User: The target is a nicotinamidase from Bacteroidota: MSETNKTHIVVDMLNDFISGTMACLNAENALSHSINYINTHPADKVVYVCDTHPVNHCSFTGYGGQWPAHCVVNTSGHEIHLSYYTRINDPNKRPHLNRIFHKGTSPIKEEYSGFQAVRSDGTPLSKILTKQVVVSGIATEYCILETVKDLVEAGHEVQVLLEGLGYVNQKDHRAAIEHMKSMGVKFI

The starting design is a 64-residue minibinder: MKTPTEEFLDFLAAVAEYLEAGPASDDDFYEGMSVAEYNRKHVEFLAKAAENRFEQLLEQLARQ

Folding the sequences together gives this model.
Amino acid sequence: MSETNKTHIVVDMLNDFISGTMACLNAENALSHSINYINTHPADKVVYVCDTHPVNHCSFTGYGGQWPAHCVVNTSGHEIHLSYYTRINDPNKRPHLNRIFHKGTSPIKEEYSGFQAVRSDGTPLSKILTKQVVVSGIATEYCILETVKDLVEAGHEVQVLLEGLGYVNQKDHRAAIEHMKSMGVKFI
Amino acid sequence: MKTPTEEFLDFLAAVAEYLEAGPASDDDFYEGMSVAEYNRKHVEFLAKAAENRFEQLLEQLARQ
Repeated sequence: MSETNKTHIVVDMLNDFISGTMACLNAENALSHSINYINTHPADKVVYVCDTHPVNHCSFTGYGGQWPAHCVVNTSGHEIHLSYYTRINDPNKRPHLNRIFHKGTSPIKEEYSGFQAVRSDGTPLSKILTKQVVVSGIATEYCILETVKDLVEAGHEVQVLLEGLGYVNQKDHRAAIEHMKSMGVKFI
Repeated sequence: MKTPTEEFLDFLAAVAEYLEAGPASDDDFYEGMSVAEYNRKHVEFLAKAAENRFEQLLEQLARQ
């Protein structure tokens, strides 16, 4: 069955997006849903995409952007939520150097999509993905949407965990879901 | 409901479990990297994560 060769991309499940400076709607439910999905799909590979900003990132209001400072390197806000270390049964599915990809590291670039996020050895996520991918995380109308658009354009078969999504605005969340459906994305 | 100290200890237990398991499958190795170098970098990653979480714990306790 080709469904046993999926990569689950967990996007931006970081403290600042769950309970910190940019806490999103449905974040705690999305956390529990993605962990349960990981624990019930042992054949899937899991990777983590992490928004990773310098202190002077252009997305911050102090530097002309629209967001409060968030996910700054070497802060607790940048850390992947602790539940991914404590509630994932298989240690080989937990956050780990080879499964973590960073985006948003240039102070002058807004990078919502995780598709070109890079691992510590410089490998972009786009180079190690399976044909079938499952996406969950935060935020539906920003990083999730842009990541999914890149995945579809690259020819991947994309599924999204509907209950595994956190969002900033409920109307924009619903609109982003309809947009992804129009591109042929399945919601599970 | 877990206290911040209990959550930190849970994190450390998960780290210890992972370190005892050793290197994972071939999928855990970067191209061109020795097993020794990979393991060293992974330990450094976990140490930094523990340091960040310990600092968070200290801040939380100071607010109590």

How does it sit on the target?

Advisor: It binds, as modelled, through two helices and the loop between them. Helix 1 lies along target L82, Y85 and R94, the loop reaches target N98 and R119, and helix 2 runs from target H96 to E79 and S76. Every structure and outcome here is computed, not measured. Each candidate is built on, and compared with, the best design so far, called the template.

User: Binder D10, in helix 1, only grazes target T86. Does D10->T help or harm binding?

Advisor: It harms, by prediction. The candidate has no reliable bound model, and so faint an original contact doesn't explain the loss. D10 stays.

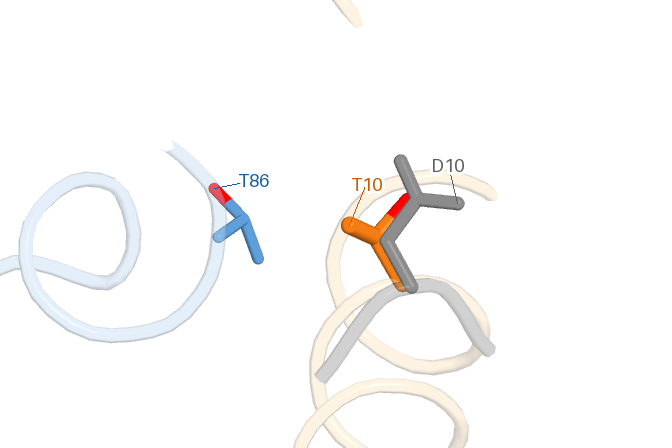
Binder D10->T near target T86, with the old side chain gray, the new one orange and target residues blue. These views use one predicted model apiece and draw its polar contacts as dashes; some don't hold up in repeat predictions, and the text doesn't count them.

User: Binder E17 forms a salt bridge with target R94. In helix 2, R53 pairs with target E79, hydrogen-bonds to the I80 backbone and touches L82. Would D10->L/E17->F/R53->L outcompete the template?

Advisor: No, it is predicted to lose, and it cannot be placed with confidence. Trading three charges for hydrophobic groups may remove too much polar anchoring, though no single mutation can be blamed.

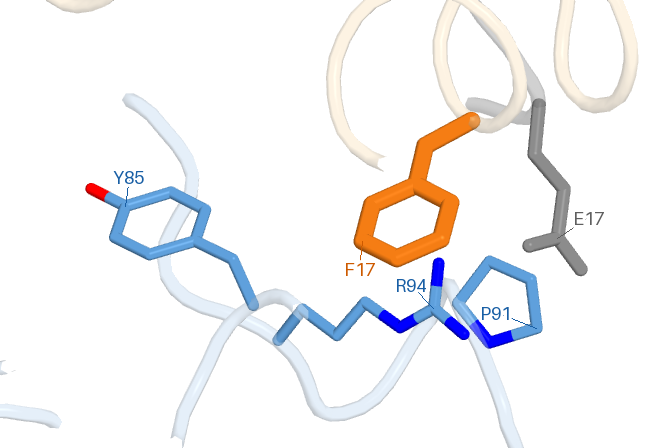
Binder E17->F, laid onto the template's pose, with target Y85, P91 and R94.

User: Binder E7, in helix 1, rests against target L82. Suppose E7->V is introduced. What happens?

Advisor: Predicted binding weakens, so E7 stays. No trustworthy pose emerges to show why valine fares worse beside a leucine.

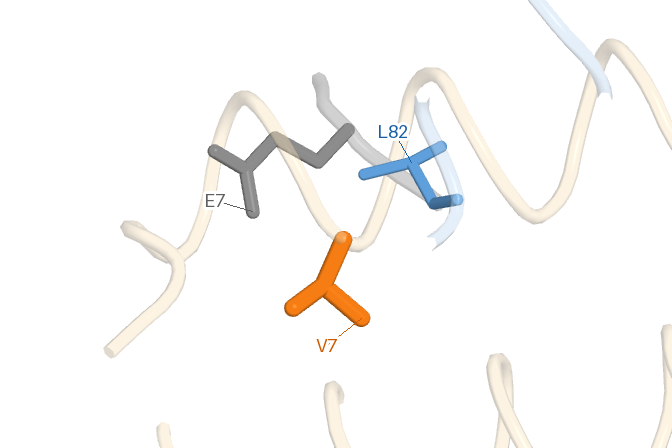
Binder E7->V, laid onto the template's pose, beside target L82.

User: Binder loop residue Y30 touches target L97, N98, R119 and D121 and hydrogen-bonds to S120. F45, in helix 2, meets target L97 and I100. Does D10->N/Y30->I/F45->W help or harm?

Advisor: It is predicted to harm, and is set aside. The bound arrangement is uncertain. Tryptophan may be too bulky, but the three effects can't be separated.

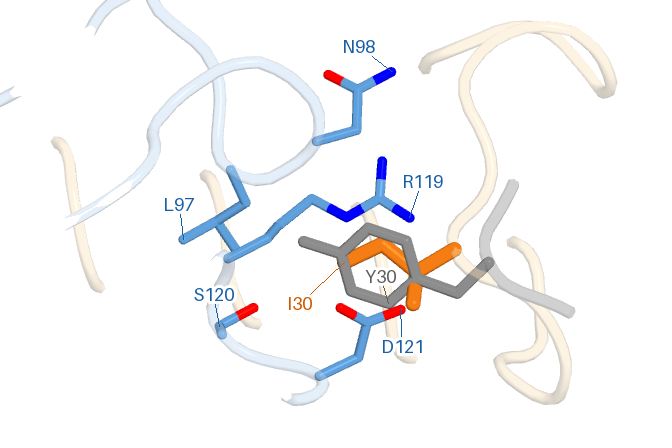
Binder Y30->I with target L97, N98, R119, S120 and D121.

User: Binder Y30 also hydrogen-bonds to the target backbone at L97 and N98. Would Y30->P alone outcompete the template?

Advisor: Plausibly not; they are predicted to be evenly matched, and Y30 stays. Proline touches only target D121, while binder D26 gains a salt bridge with target R99. The loop may adjust enough to offset the lost contacts.

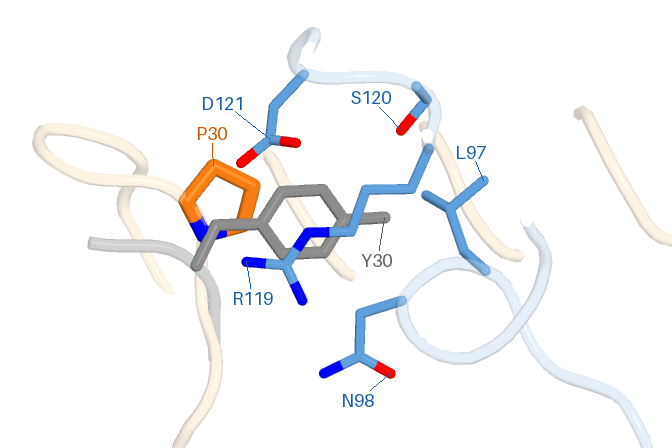
Binder Y30->P with target L97, N98, R119, S120 and D121.

User: Suppose R53->Q replaces the binder arginine that pairs with target E79. What happens?

Advisor: Predicted binding improves greatly, and this becomes the template. Glutamine gives up the salt bridge but keeps the hydrogen bond to the target's I80 backbone and lies against E79 and L82. Binder Q56 shifts from target S76 to N15. A shorter, neutral hydrogen-bonding group probably fits here better than arginine.

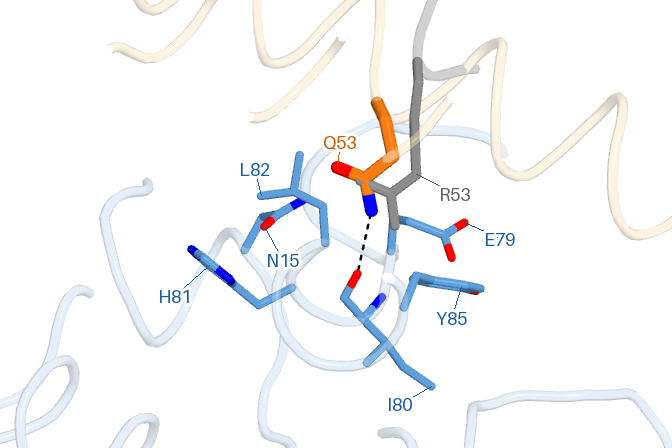
Binder R53->Q with target N15, E79, I80, H81, L82 and Y85.

User: Binder S25, in the loop, just brushes target N92. Does S25->N help or harm?

Advisor: Neither, really, in the prediction, so S25 stays. Asparagine only skims target N92 and R99, probably too far out to matter.

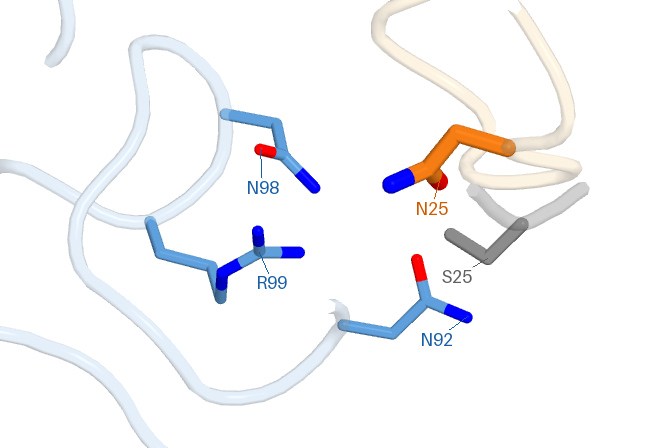
Binder S25->N near target N92, N98 and R99.

User: Binder A49, in helix 2, scarcely reaches target E79 and Y85. Would A49->K outcompete the template?

Advisor: No, it is predicted to lose by a wide margin. Lysine forms a salt bridge with target E79 and touches Y85, but binder E7, N52 and Q53 lose contacts. A long side chain here likely crowds the interface, costing more than the charge pair returns.

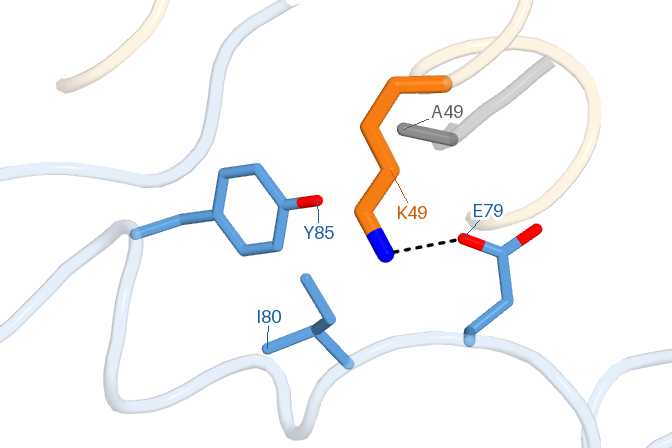
Binder A49->K with target E79, I80 and Y85.

User: Binder F45 now nestles among target Y85, P95, H96, L97 and I100. What happens with F45->I?

Advisor: Predicted binding weakens sharply, so F45 stays. Isoleucine reaches only target L97. Although hydrophobic, it apparently can't cover the surface that the broad ring does.

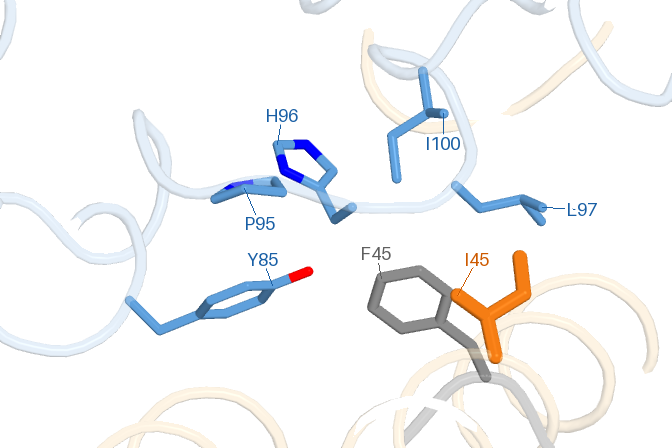
Binder F45->I with target Y85, P95, H96, L97 and I100.

User: Binder Y18, in helix 1, leans on target R94 and H96 and hydrogen-bonds to the P95 backbone. Does Y18->M help or harm?

Advisor: It helps, by prediction, and joins the template. Methionine loses the hydrogen bond but keeps target R94 and H96 and adds Y85, while binder E17 gains target P91. A flexible nonpolar chain may follow this surface better than a rigid ring.

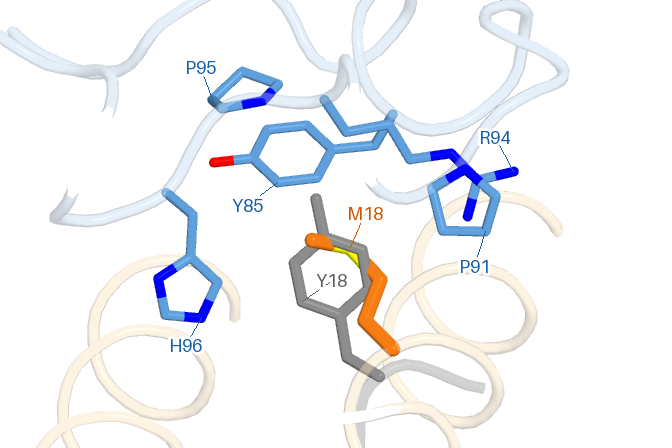
Binder Y18->M with target Y85, P91, R94, P95 and H96.

User: Binder H42, in helix 2, sits against target H96. Would H42->N outcompete the template?

Advisor: Plausibly not; their computed binding is similar, and H42 stays. Asparagine instead touches target L97 and hydrogen-bonds to its backbone, apparently an even trade.

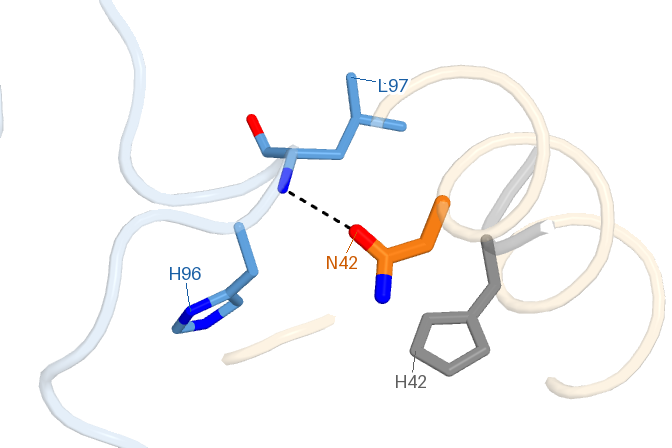
Binder H42->N with target H96 and L97.

User: Binder A14, in helix 1, touches target Y85; F29, in the loop, grazes target N98 and R119; and E59, in helix 2, hydrogen-bonds to target S76. Suppose A14->I/F29->Y/E59->T is introduced?

Advisor: Little change is predicted, and the template stands. Isoleucine adds target T86 and R94, and tyrosine settles against target L97, N98 and R119. However, threonine makes no lasting contact, and binder M18 loses target Y85 and R94. Gains and losses may cancel.

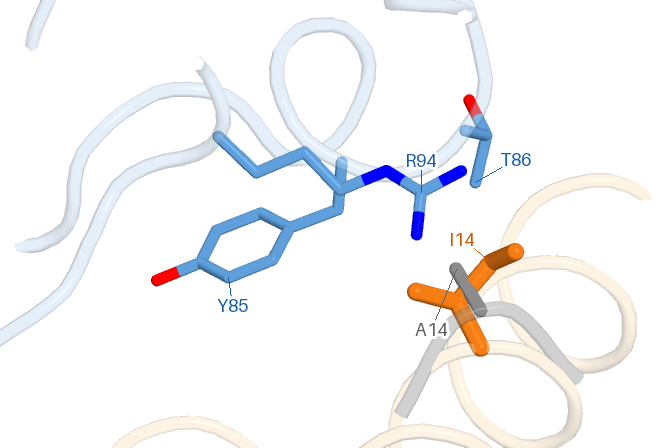
Binder A14->I with target Y85, T86 and R94.

User: In helix 2, F45 covers target P95, H96, L97 and I100, N52 touches target T75 and hydrogen-bonds to E79, and binder E55 skims target S76. Does F45->L/N52->Q/E55->S help or harm?

Advisor: It harms predicted binding and is dropped. Glutamine hydrogen-bonds to the target backbone at N74 and S76, but leucine misses target P95, serine has no stable partner, and binder E59 releases target S76. Losing the ring may matter, as with F45->I, though this candidate doesn't isolate it.

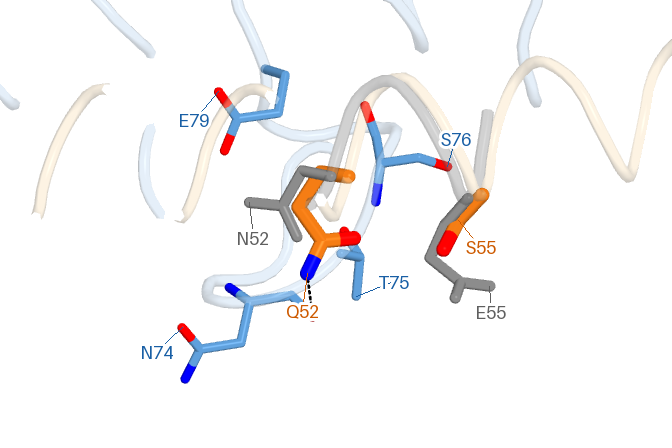
Binder N52->Q/E55->S with target N74, T75, S76 and E79.

User: In helix 1, F8 brushes target L82 and F11 lies on target L82 and Y85. Binder loop residue D27 hydrogen-bonds to target N98. Would F8->L/F11->Y/D27->Y outcompete the template?

Advisor: No, it is expected to lose heavily. Binder Y11 keeps the same partners, but L8 and Y27 make no lasting contact. The lost bond to target N98 or a poorly accommodated hydroxyl at position 11 could contribute; neither is tested alone.

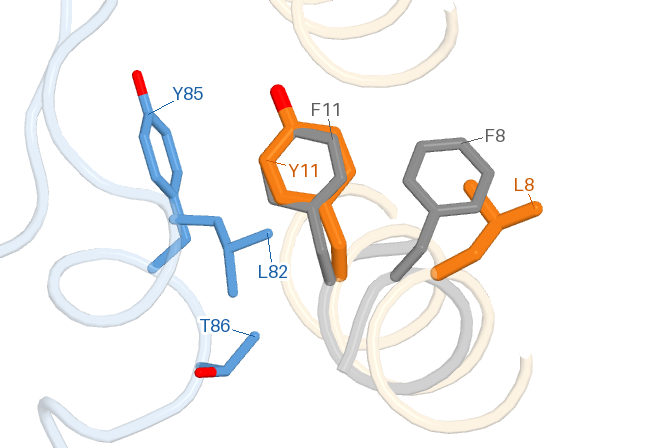
Binder F8->L/F11->Y with target L82, Y85 and T86.

User: Binder Q53 now hydrogen-bonds to target N15 and the I80 backbone, and touches L82. What happens with Q53->E?

Advisor: Predicted binding weakens, so Q53 stays. Glutamate keeps only target L82, and binder Q56 and E59 lose their bonds to target S76. Unlike glutamine, it can't donate a hydrogen bond to a backbone carbonyl, and target E79 probably repels it.

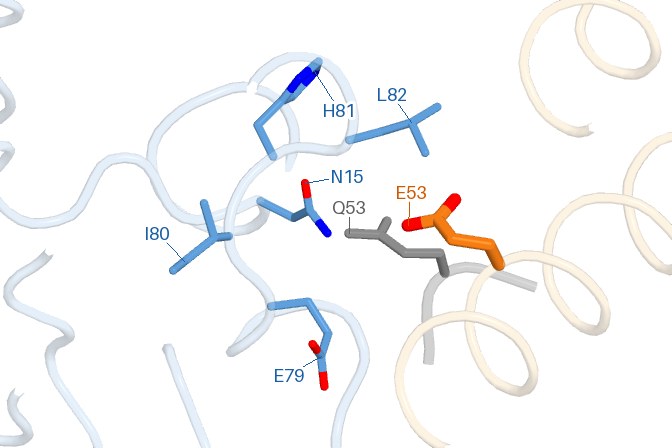
Binder Q53->E with target N15, E79, I80, H81 and L82.

User: Binder F29 lightly touches target N98 and R119, H42 rests on target H96, and E55 grazes target S76. Does F29->Y/H42->S/E55->R help or harm?

Advisor: It helps, by prediction, and becomes the template. Tyrosine lies against target L97, N98, R119 and D121 and hydrogen-bonds to S120. Serine hydrogen-bonds to target H96, while arginine still hardly reaches S76. The new hydrogen bonds may explain the gain, but the credit belongs to the set, since F29->Y also appears in an evenly matched candidate.

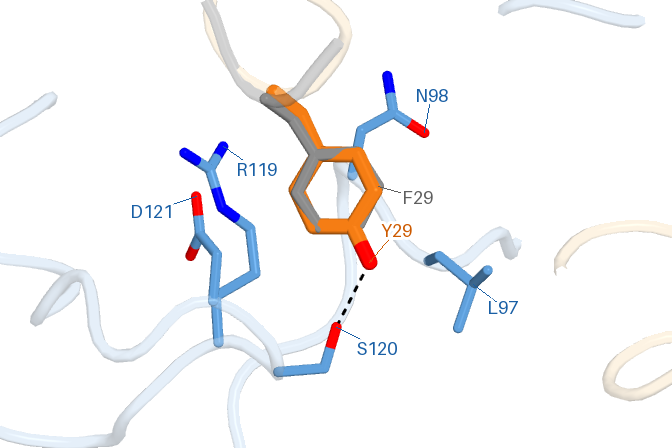
Binder F29->Y with target L97, N98, R119, S120 and D121.

User: Which design is best overall?

Advisor: The one carrying Y18->M/F29->Y/H42->S/R53->Q/E55->R, which is predicted to bind far better than the start, with a confidently modelled interface: MKTPTEEFLDFLAAVAEMLEAGPASDDDYYEGMSVAEYNRKSVEFLAKAAENQFRQLLEQLARQ

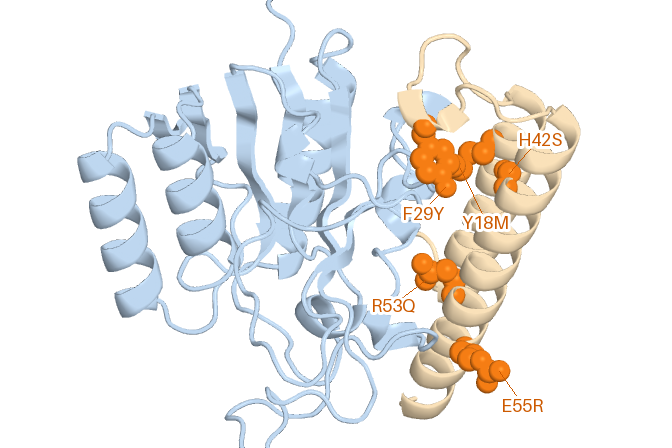
The whole final complex, with the target pale blue, the binder pale orange and side chains that differ from the start as orange spheres.

User: What does this target want from a binder?

Advisor: The predictions favor a nonpolar center, with phenylalanine at binder position 45 over target H96, L97 and I100, and flexible methionine at 18 against target Y85, R94 and H96. Binder F11 and A14 also cover target Y85. At position 53 they favor a neutral amide that hydrogen-bonds to the target's I80 backbone, and at 49 a small side chain.

Around that center, the favored design uses polar contacts: binder E17 with target R94, D27 with target N98, N52 with target E79 and E59 with target S76. Hydroxyls at binder 29 and 42 reach target S120 and H96, though their support comes from a combined change.

The predictions disfavor lysine at 49, a negative charge at 53, isoleucine at 45, and the β-branched replacements tried at 7 and 10. A salt bridge to target E79 is no guarantee of better modelled binding: at both 49 and 53, a smaller neutral residue does much better.